# Designing a minibinder for a Micrococcales N-acetyltransferase

The target is an N-acetyltransferase from Micrococcales, possibly one domain of the full protein.

Target sequence: MDSGRATSLSEYTTERLLLRRFTADDAPFVLAVHQHPDLVRFVPSCAQRTLGEAQEWIASVIETQTPGRGWWCVVTADGVPIGAVVLKPIPPSAGHDQQDIEIGWRQHPSFTGHGYITEAAAAILTEAFGSGLTRVVAVTDPENVRSQRVCQRLGMTHLGSTHRYYDQQLELFVATAD

Starting binder: LSDEYKKDPNVQELMRQIAAETDQEERRRLMRLLFWYLFYHYGPDEAAAVGEDLIREHGEDPILMEAIRAAR

Predicted structure:
């Protein structure tokens, strides 16, 4: 949390993890996560079938990221990608115009049960609030219990069901700066 | 060790690209893509075995060698 981190806002370190920006070499990880039934069931529009689609996704992520916003690849001390965290503007539903910032995540199923995504997301929230954000939202499918548990472990407040984002009915969680 | 990966179209395509590539740096990149693809879809043992074969056939890559060590 020194001045060098504030100017870069592109990498963070936690107790066990490195949060870094994606590179083209991460395509196998991106594909593995985005073709897994656990994700496709809840976010079918994100499904990927080829390394090329994963590479296109990475190129888009790199093109649109800014300091302190976009996607981070979550990597263990051994250098193994295991998840991803995103902090970005959340699309409002049609007829809504609120400008909120969302946090979201992806987790490779082989690496669940270690608290990695909670640890990574907590670090991103801490940095976001330290840089001036006052409010971050998360939205989840009502049946996505795993993601809802991550929200709870992050200390986010469950505000119930909403249709304000993504043109979908989703469970809304909020974190606020103290 | 399972050989199921040999039927995977993504593996077959990467193997073909690696065999055809003449630029050594690009070939190394493709070898690393194949290694990590195998790691996530088939497991660390399959990935390490193929990665070692690729190094034996196409030459050393410090980045791939470290990935193989990390997978074990």
């Amino acid at each position: 949390m020194d001045s060098g981190r504030a100017t870069s806002l592109s990498e963070y370190t936690t107790e066990r993890l490195l949060l870094r920006r994606f590179t083209a070499d991460d395509a196998p990880f991106v594909l593995a996560v985005h073709q897994h039934p656990d994700l496709v069931r809840f976010v079918p529009s994100c499904a990927q079938r080829t390394l090329g689609e994963a590479q296109e996704w990475i190129a888009s992520v790199i093109e649109t990221q800014t300091p302190g916003r976009g996607w981070w690849c979550v990597v263990t001390a051994d250098g193994v990608p295991i998840g991803a965290v995103v902090l970005k503007p959340i699309p409002p539903s049609a007829g809504h115009d609120q400008q909120d910032i969302e946090i979201g995540w992806r987790q490779h199923p082989s690496f669940t049960g270690h608290g990695y995504i909670t640890e990574a997301a907590a670090a991103i929230l801490t940095e976001a609030f330290g840089s001036g954000l006052t409010r971050v939202v998360a939205v989840t499918d009502p049946e996505n219990v795993r993601s809802q548990r991550v929200c709870q472990r992050l200390g986010m407040t469950h505000l119930g069901s909403t249709h304000r984002y993504y043109d979908q009915q989703l469970e809304l969680f909020v974190a606020t700066a103290d | 060790l399972s050989d199921e990966y040999k039927k995977d179209p993504n593996v077959q395509e990467l193997m073909r690209q690696i065999a055809a590539e003449t630029d050594q740096e690009e070939r190394r990149r493709l070898m690393r893509l194949l290694f990590w693809y195998l790691f996530y879809h088939y497991g660390p043992d399959e990935a390490a075995a193929v990665g070692e074969d690729l190094i034996r056939e196409h030459g050393e890559d410090p980045i791939l060698m470290e990935a193989i060590r990390a997978a074990r």

Every structure and binding outcome here comes from prediction, and none has been measured.

## Trial 1

What happens when the starting binder takes N10→D in helix 1 and R32→M in helix 2?

Result: Predicted binding is sharply reduced. Binder N10 has no lasting contact, and R32 only grazes target D25. The variant cannot be placed reliably on the target, so neither swap can be singled out. The starting design remains the template, the best design so far.

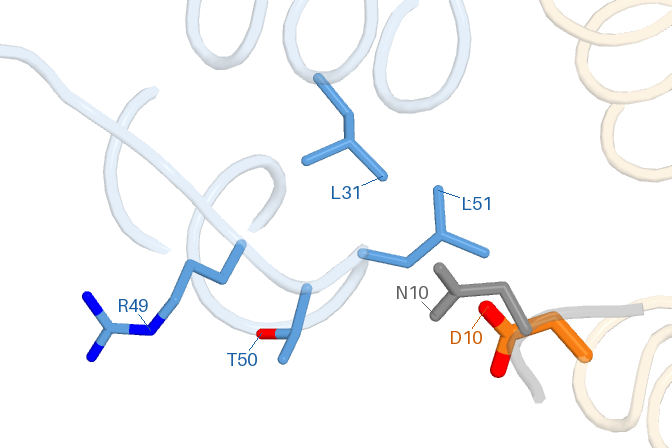
N10→D near target L31, R49, T50 and L51, with the old side chain gray, the new one orange and target residues blue. These views use one predicted model apiece and draw its polar contacts as dashes; a bond that most other predictions lack is treated as absent in the text.

## Trial 2

How does the binder fare with N10→E alone?

Result: The swap is computed to be favorable. Unlike N10, E10 rests against target T50 and L51 and hydrogen-bonds to the L51 backbone. Glutamate is longer than asparagine, which probably lets it bridge the gap. Binder H41 also gains contact with target L31. E10 enters the template.

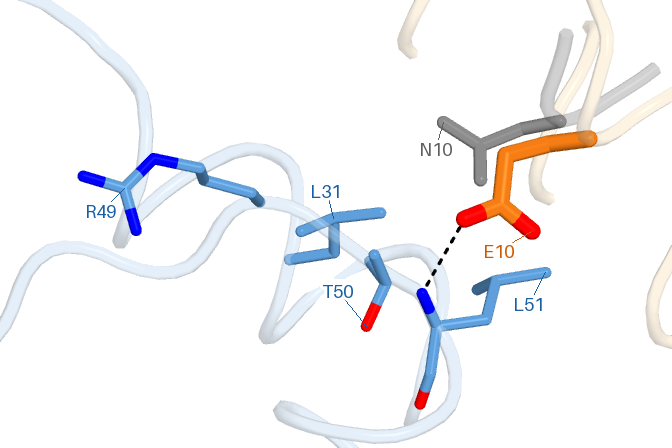
N10→E with target L31, R49, T50 and L51.

## Trial 3

What does R32→M do by itself?

Result: It scores far below the template and is dropped. Binder R32 brushes target D25, whereas M32 keeps no regular contact. Losing a positive charge near an aspartate may matter, though so faint a contact hardly explains so large a fall.

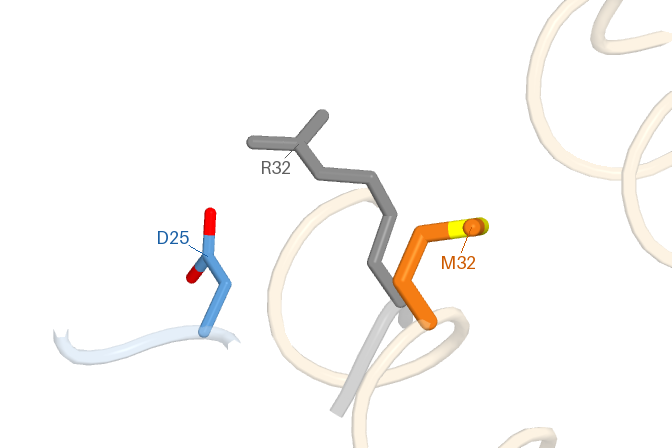
R32→M beside target D25.

## Trial 4

What follows from W36→I and H41→D, both in helix 2?

Result: The pair is computed to be strongly unfavorable, and the template stands. Binder W36 covers target P28, V80 and P81, while H41 meets L31 and A32 and hydrogen-bonds to Q35. The variant has no dependable pose. Removing a broad ring and putting a charge beside nonpolar residues could each be costly.

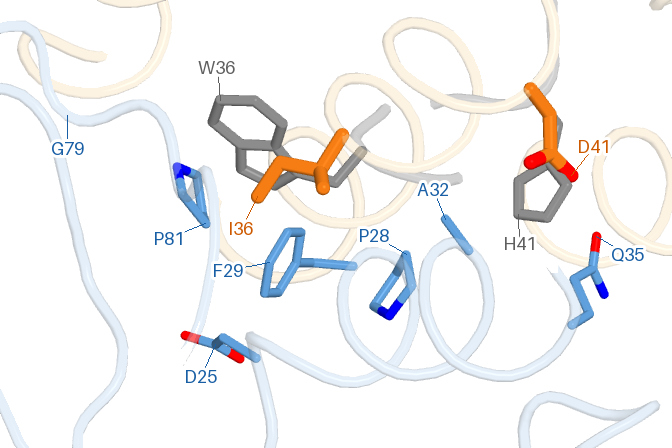
W36→I and H41→D among target D25, P28, F29, A32, Q35, G79 and P81.

## Trial 5

How does E10→M in helix 1 combine with F39→K in helix 2?

Result: Predicted binding is greatly reduced, so neither swap is kept. No trustworthy pose emerges. Methionine's side chain cannot reproduce E10's hydrogen bond to the target L51 backbone, and lysine brings charge where binder F39 lies against nonpolar target V80 and F111. Either could contribute.

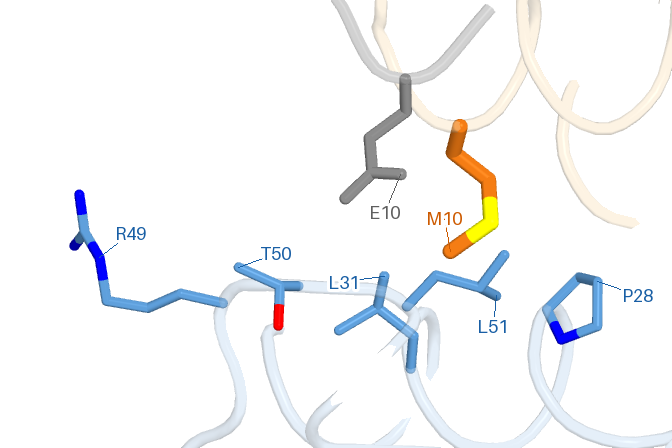
E10→M with target P28, L31, R49, T50 and L51.

## Trial 6

What is the effect of L33→M and H41→F in helix 2?

Result: Predicted binding is improved, and both swaps join the template. Binder M33 touches target P28, as L33 did. F41 gives up histidine's hydrogen bond to target Q35 but lies against L31, A32 and Q35, while binder Y37 loses contact with L31. A nonpolar ring plausibly suits this largely hydrophobic stretch of helix, although M33 may share the credit.

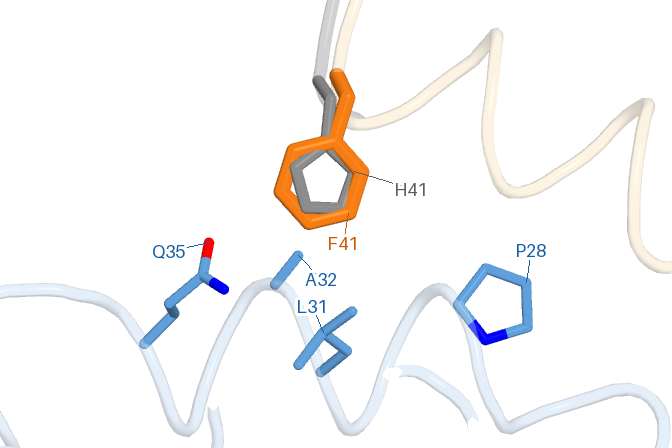
H41→F facing target P28, L31, A32 and Q35.

## Trial 7

Where do R32→I and F41→L rank against the template?

Result: They score below it and are discarded. In this template binder R32 forms a salt bridge with target D25, which isoleucine cannot make. The smaller L41 keeps target A32 and Q35 but misses L31, which binder Y37 picks up. Binder L14 also loses target L51, and W36 loses P81. The cost may therefore come from both lost charge and looser packing.

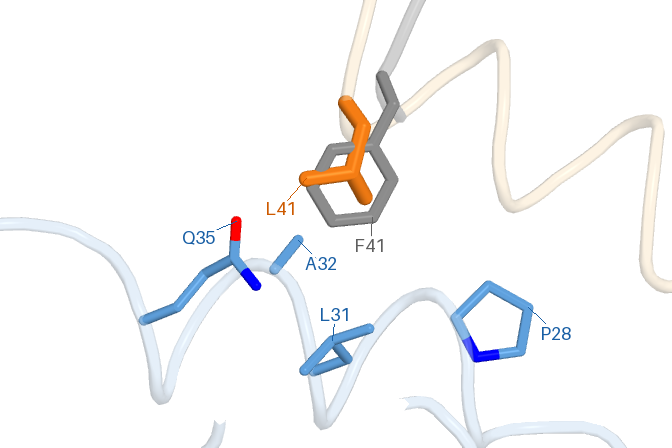
F41→L with target P28, L31, A32 and Q35.

## Trial 8

What comes of L14→V in helix 1 together with R32→D?

Result: This variant scores far below the template, which is retained. Its position on the target is uncertain. Valine may be too short to replace binder L14 against target L51, and D32 would turn the attraction to target D25 into repulsion. The trial does not separate these effects.

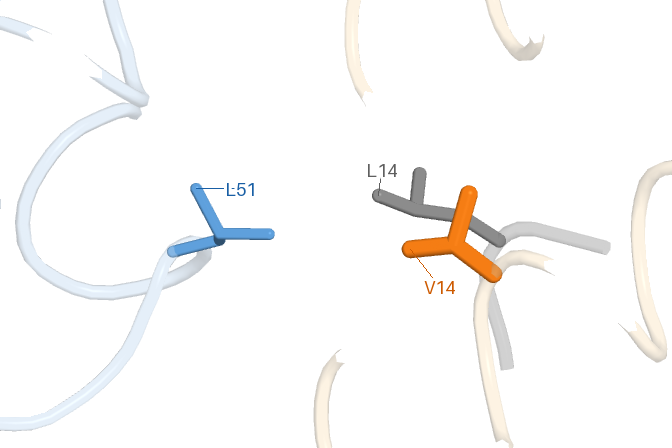
L14→V next to target L51.

## Trial 9

How is the prediction affected by F39→L and F41→Y in helix 2?

Result: The combination is computed to be highly unfavorable and is set aside. Binder F39 touches target V80, and F41 touches L31, A32 and Q35, but the variant yields no reliable complex to compare. Leucine offers less surface, and tyrosine adds a hydroxyl that may be hard to accommodate. Both explanations are tentative.

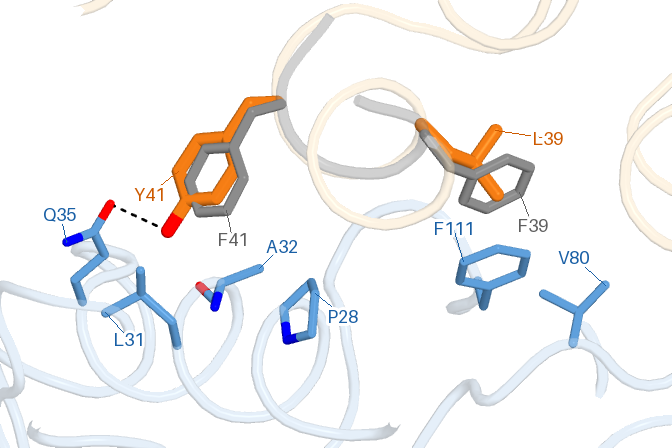
F41→Y and F39→L with target P28, L31, A32, Q35, V80 and F111.

## Trial 10

What happens with R32→F and Y37→N in helix 2?

Result: Predicted binding is heavily reduced, and the template stays. The binder adopts a different pose. F32 lacks the salt bridge to target D25, and N37 hydrogen-bonds to the backbone of target L159 instead of lying against P28 and L51 as Y37 did. A small polar residue probably fits that nonpolar site poorly, though the lost arginine may also be responsible.

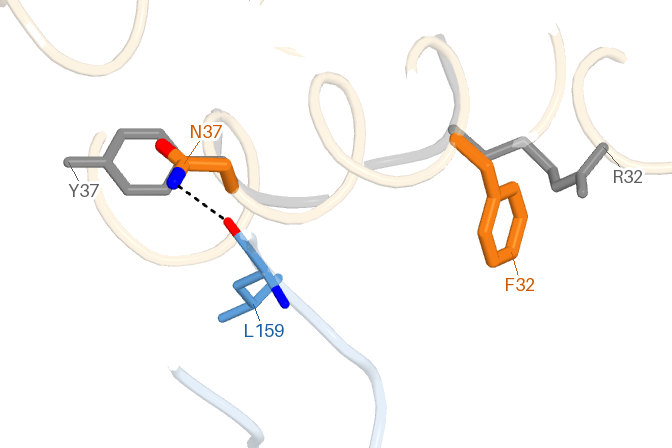
Y37→N and R32→F with target L159, the earlier binder superimposed on this trial's pose.

## Trial 11

How does the binder respond to W36→Y plus F41→Y?

Result: It scores well below the template, and both swaps are left behind. No credible pose shows whether the tyrosines can replace binder W36 on target P28, V80 and P81, or F41 on L31, A32 and Q35. F41→Y also appears in trial 9, which casts suspicion on it, but it is never tested alone.

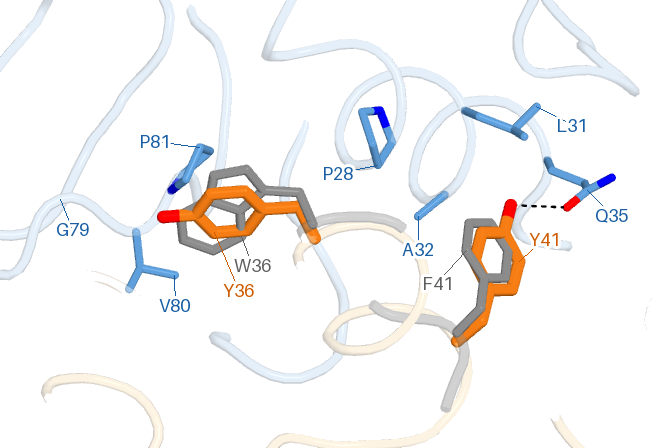
F41→Y and W36→Y with target P28, L31, A32, Q35, G79, V80 and P81.

## Trial 12

What do W36→L and Y37→F do together?

Result: Predicted binding is reduced by a wide margin, leaving the template as it is. Binder F37 preserves the contacts with target P28 and L51. L36, however, holds only P28, letting go of V80 and P81, and binder A70 loses target D78. This suggests that leucine is too small to span from the target's helix to its loop, although Y37→F is not cleared.

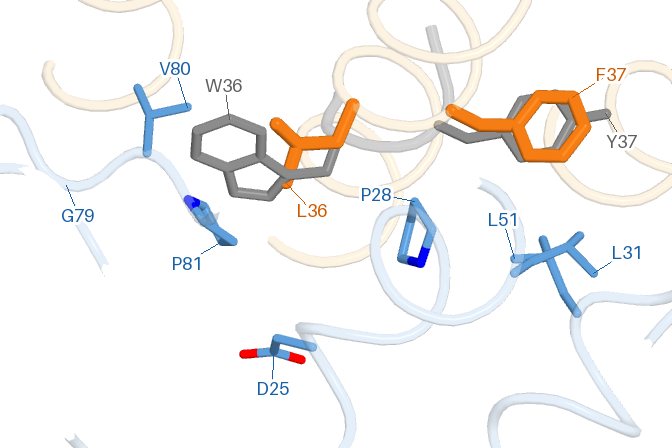
W36→L and Y37→F with target D25, P28, L31, L51, G79, V80 and P81.

## Trial 13

What difference does Y37→M make alone?

Result: Predicted binding is essentially unchanged. Binder M37 meets target P28 and L51 just as tyrosine does, so hydrophobic bulk seems to be enough here, without a ring or hydroxyl. With no gain, the template keeps Y37.

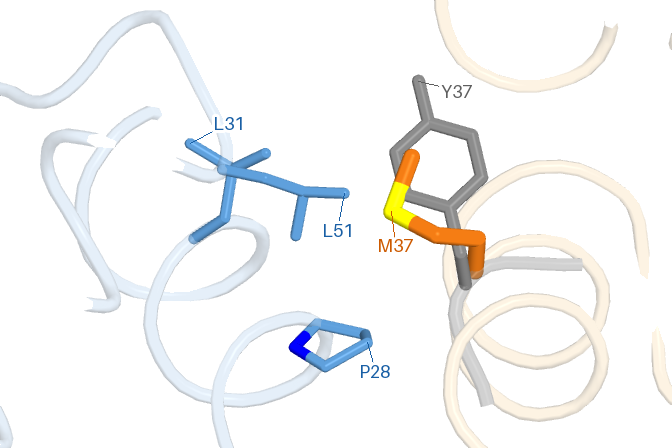
Y37→M near target P28, L31 and L51.

## Trial 14

How do R32→K and W36→F compare with the template?

Result: They are computed to be unfavorable and are not carried forward. Binder K32 retains a positive charge but does not sustain the salt bridge to target D25. F36 remains aromatic but reaches only target P28, losing V80 and P81. Reach and shape may matter at both positions, beyond chemical class.

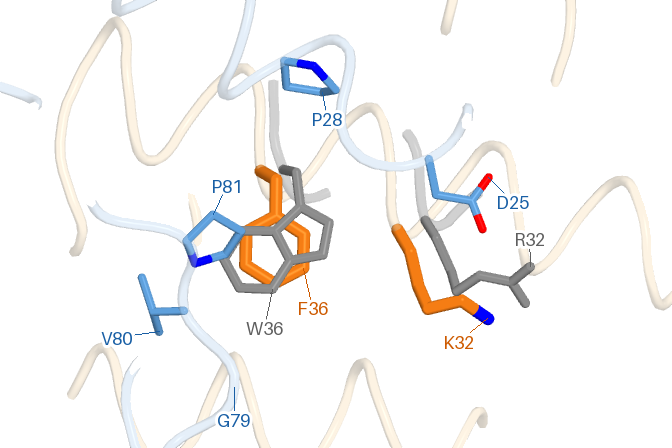
W36→F and R32→K with target D25, P28, G79, V80 and P81.

## Trial 15

What is the outcome of A67→L and A70→R in helix 4?

Result: The variant scores above the template and replaces it. Binder position 67 has no persistent target contact before or after. R70 touches target D78, as A70 did, and binder E10 regains contact with target T50. Arginine may complement the acidic D78, though no salt bridge is seen, and leucine might steady the binder's fold. The contacts do not settle which swap helps.

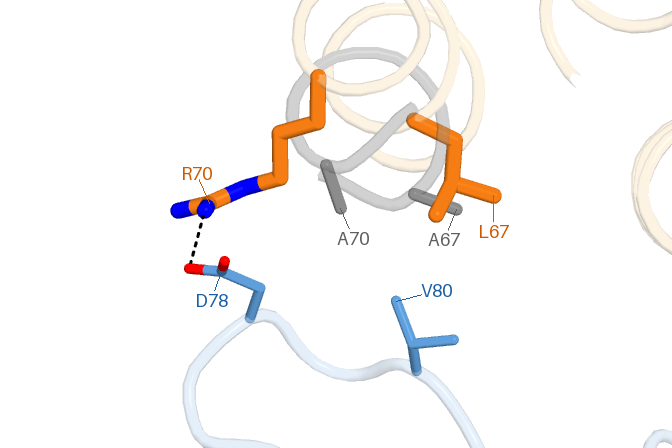
A70→R and A67→L with target D78 and V80.

## Trial 16

What follows from Y40→W and F41→I in helix 2?

Result: Predicted binding is markedly reduced, and the swaps are dropped. Binder Y40 nestles among target P28, F29, A32 and H108 and hydrogen-bonds to the P81 backbone. W40 spreads further, onto V80, P81 and F111, but loses that bond. I41 keeps target A32 and cedes L31 to binder Y37. Meanwhile binder W36 loses target V80 and P81, and L14 loses L51. The larger ring may crowd its neighbors, though I41 could also be at fault.

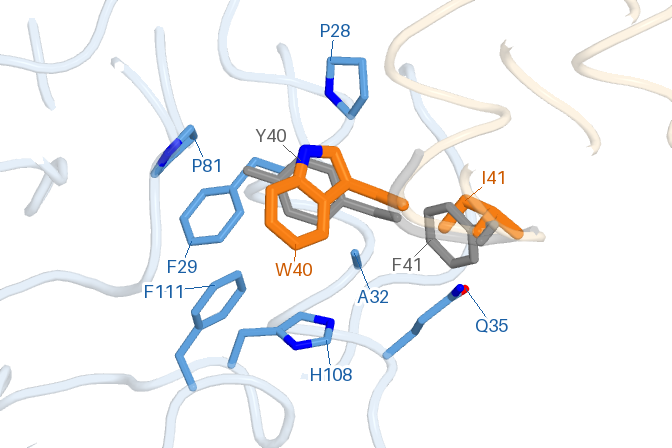
Y40→W and F41→I with target P28, F29, A32, Q35, P81, H108 and F111.

## Trial 17

What does F39→I do on its own?

Result: The swap is computed to be unfavorable, so F39 stays. Binder F39 leans on target V80, while I39 makes no lasting contact. The shorter, branched side chain apparently cannot reach the loop.

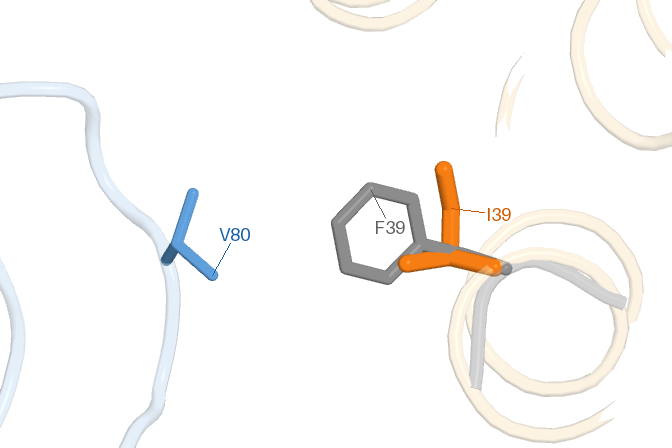
F39→I beside target V80.

## The best design

The template from trial 15 is the best overall, carrying N10→E, L33→M, H41→F, A67→L and A70→R. It scores far above the starting binder, with a confidently predicted interface.

Final binder: LSDEYKKDPEVQELMRQIAAETDQEERRRLMRMLFWYLFYFYGPDEAAAVGEDLIREHGEDPILMELIRRAR

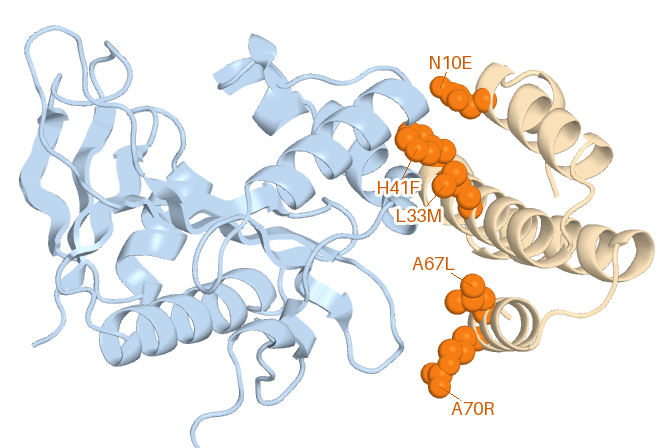
The whole final complex, with the target pale blue, the binder pale orange and side chains that differ from the start as orange spheres.

## What this target wants

The predictions favor a hydrophobic, largely aromatic face on binder helix 2. W36 spans target P28, V80 and P81, and F39 reaches V80. Y40 fits among P28, F29, A32 and H108 while bonding to the P81 backbone, and F41 covers L31 and A32. M33 adds contact with P28. Position 37 accepts tyrosine or methionine against P28 and L51.

Around this core, the predictions favor binder E10 for its hydrogen bond to the target L51 backbone, with L14 alongside. They also favor arginine near the target's aspartates. Binder R70, introduced with L67, touches D78. Every variant replacing R32 scores lower, although in the final model it is binder R29 that forms the salt bridge to D25.

On these predictions, avoid shrinking W36, F39 or F41, putting charged or small polar residues on the hydrophobic face, or enlarging Y40 at the expense of its hydrogen bond. Most of these cautions rest on paired swaps, so they are less certain than the isolated results for R32→M and F39→I.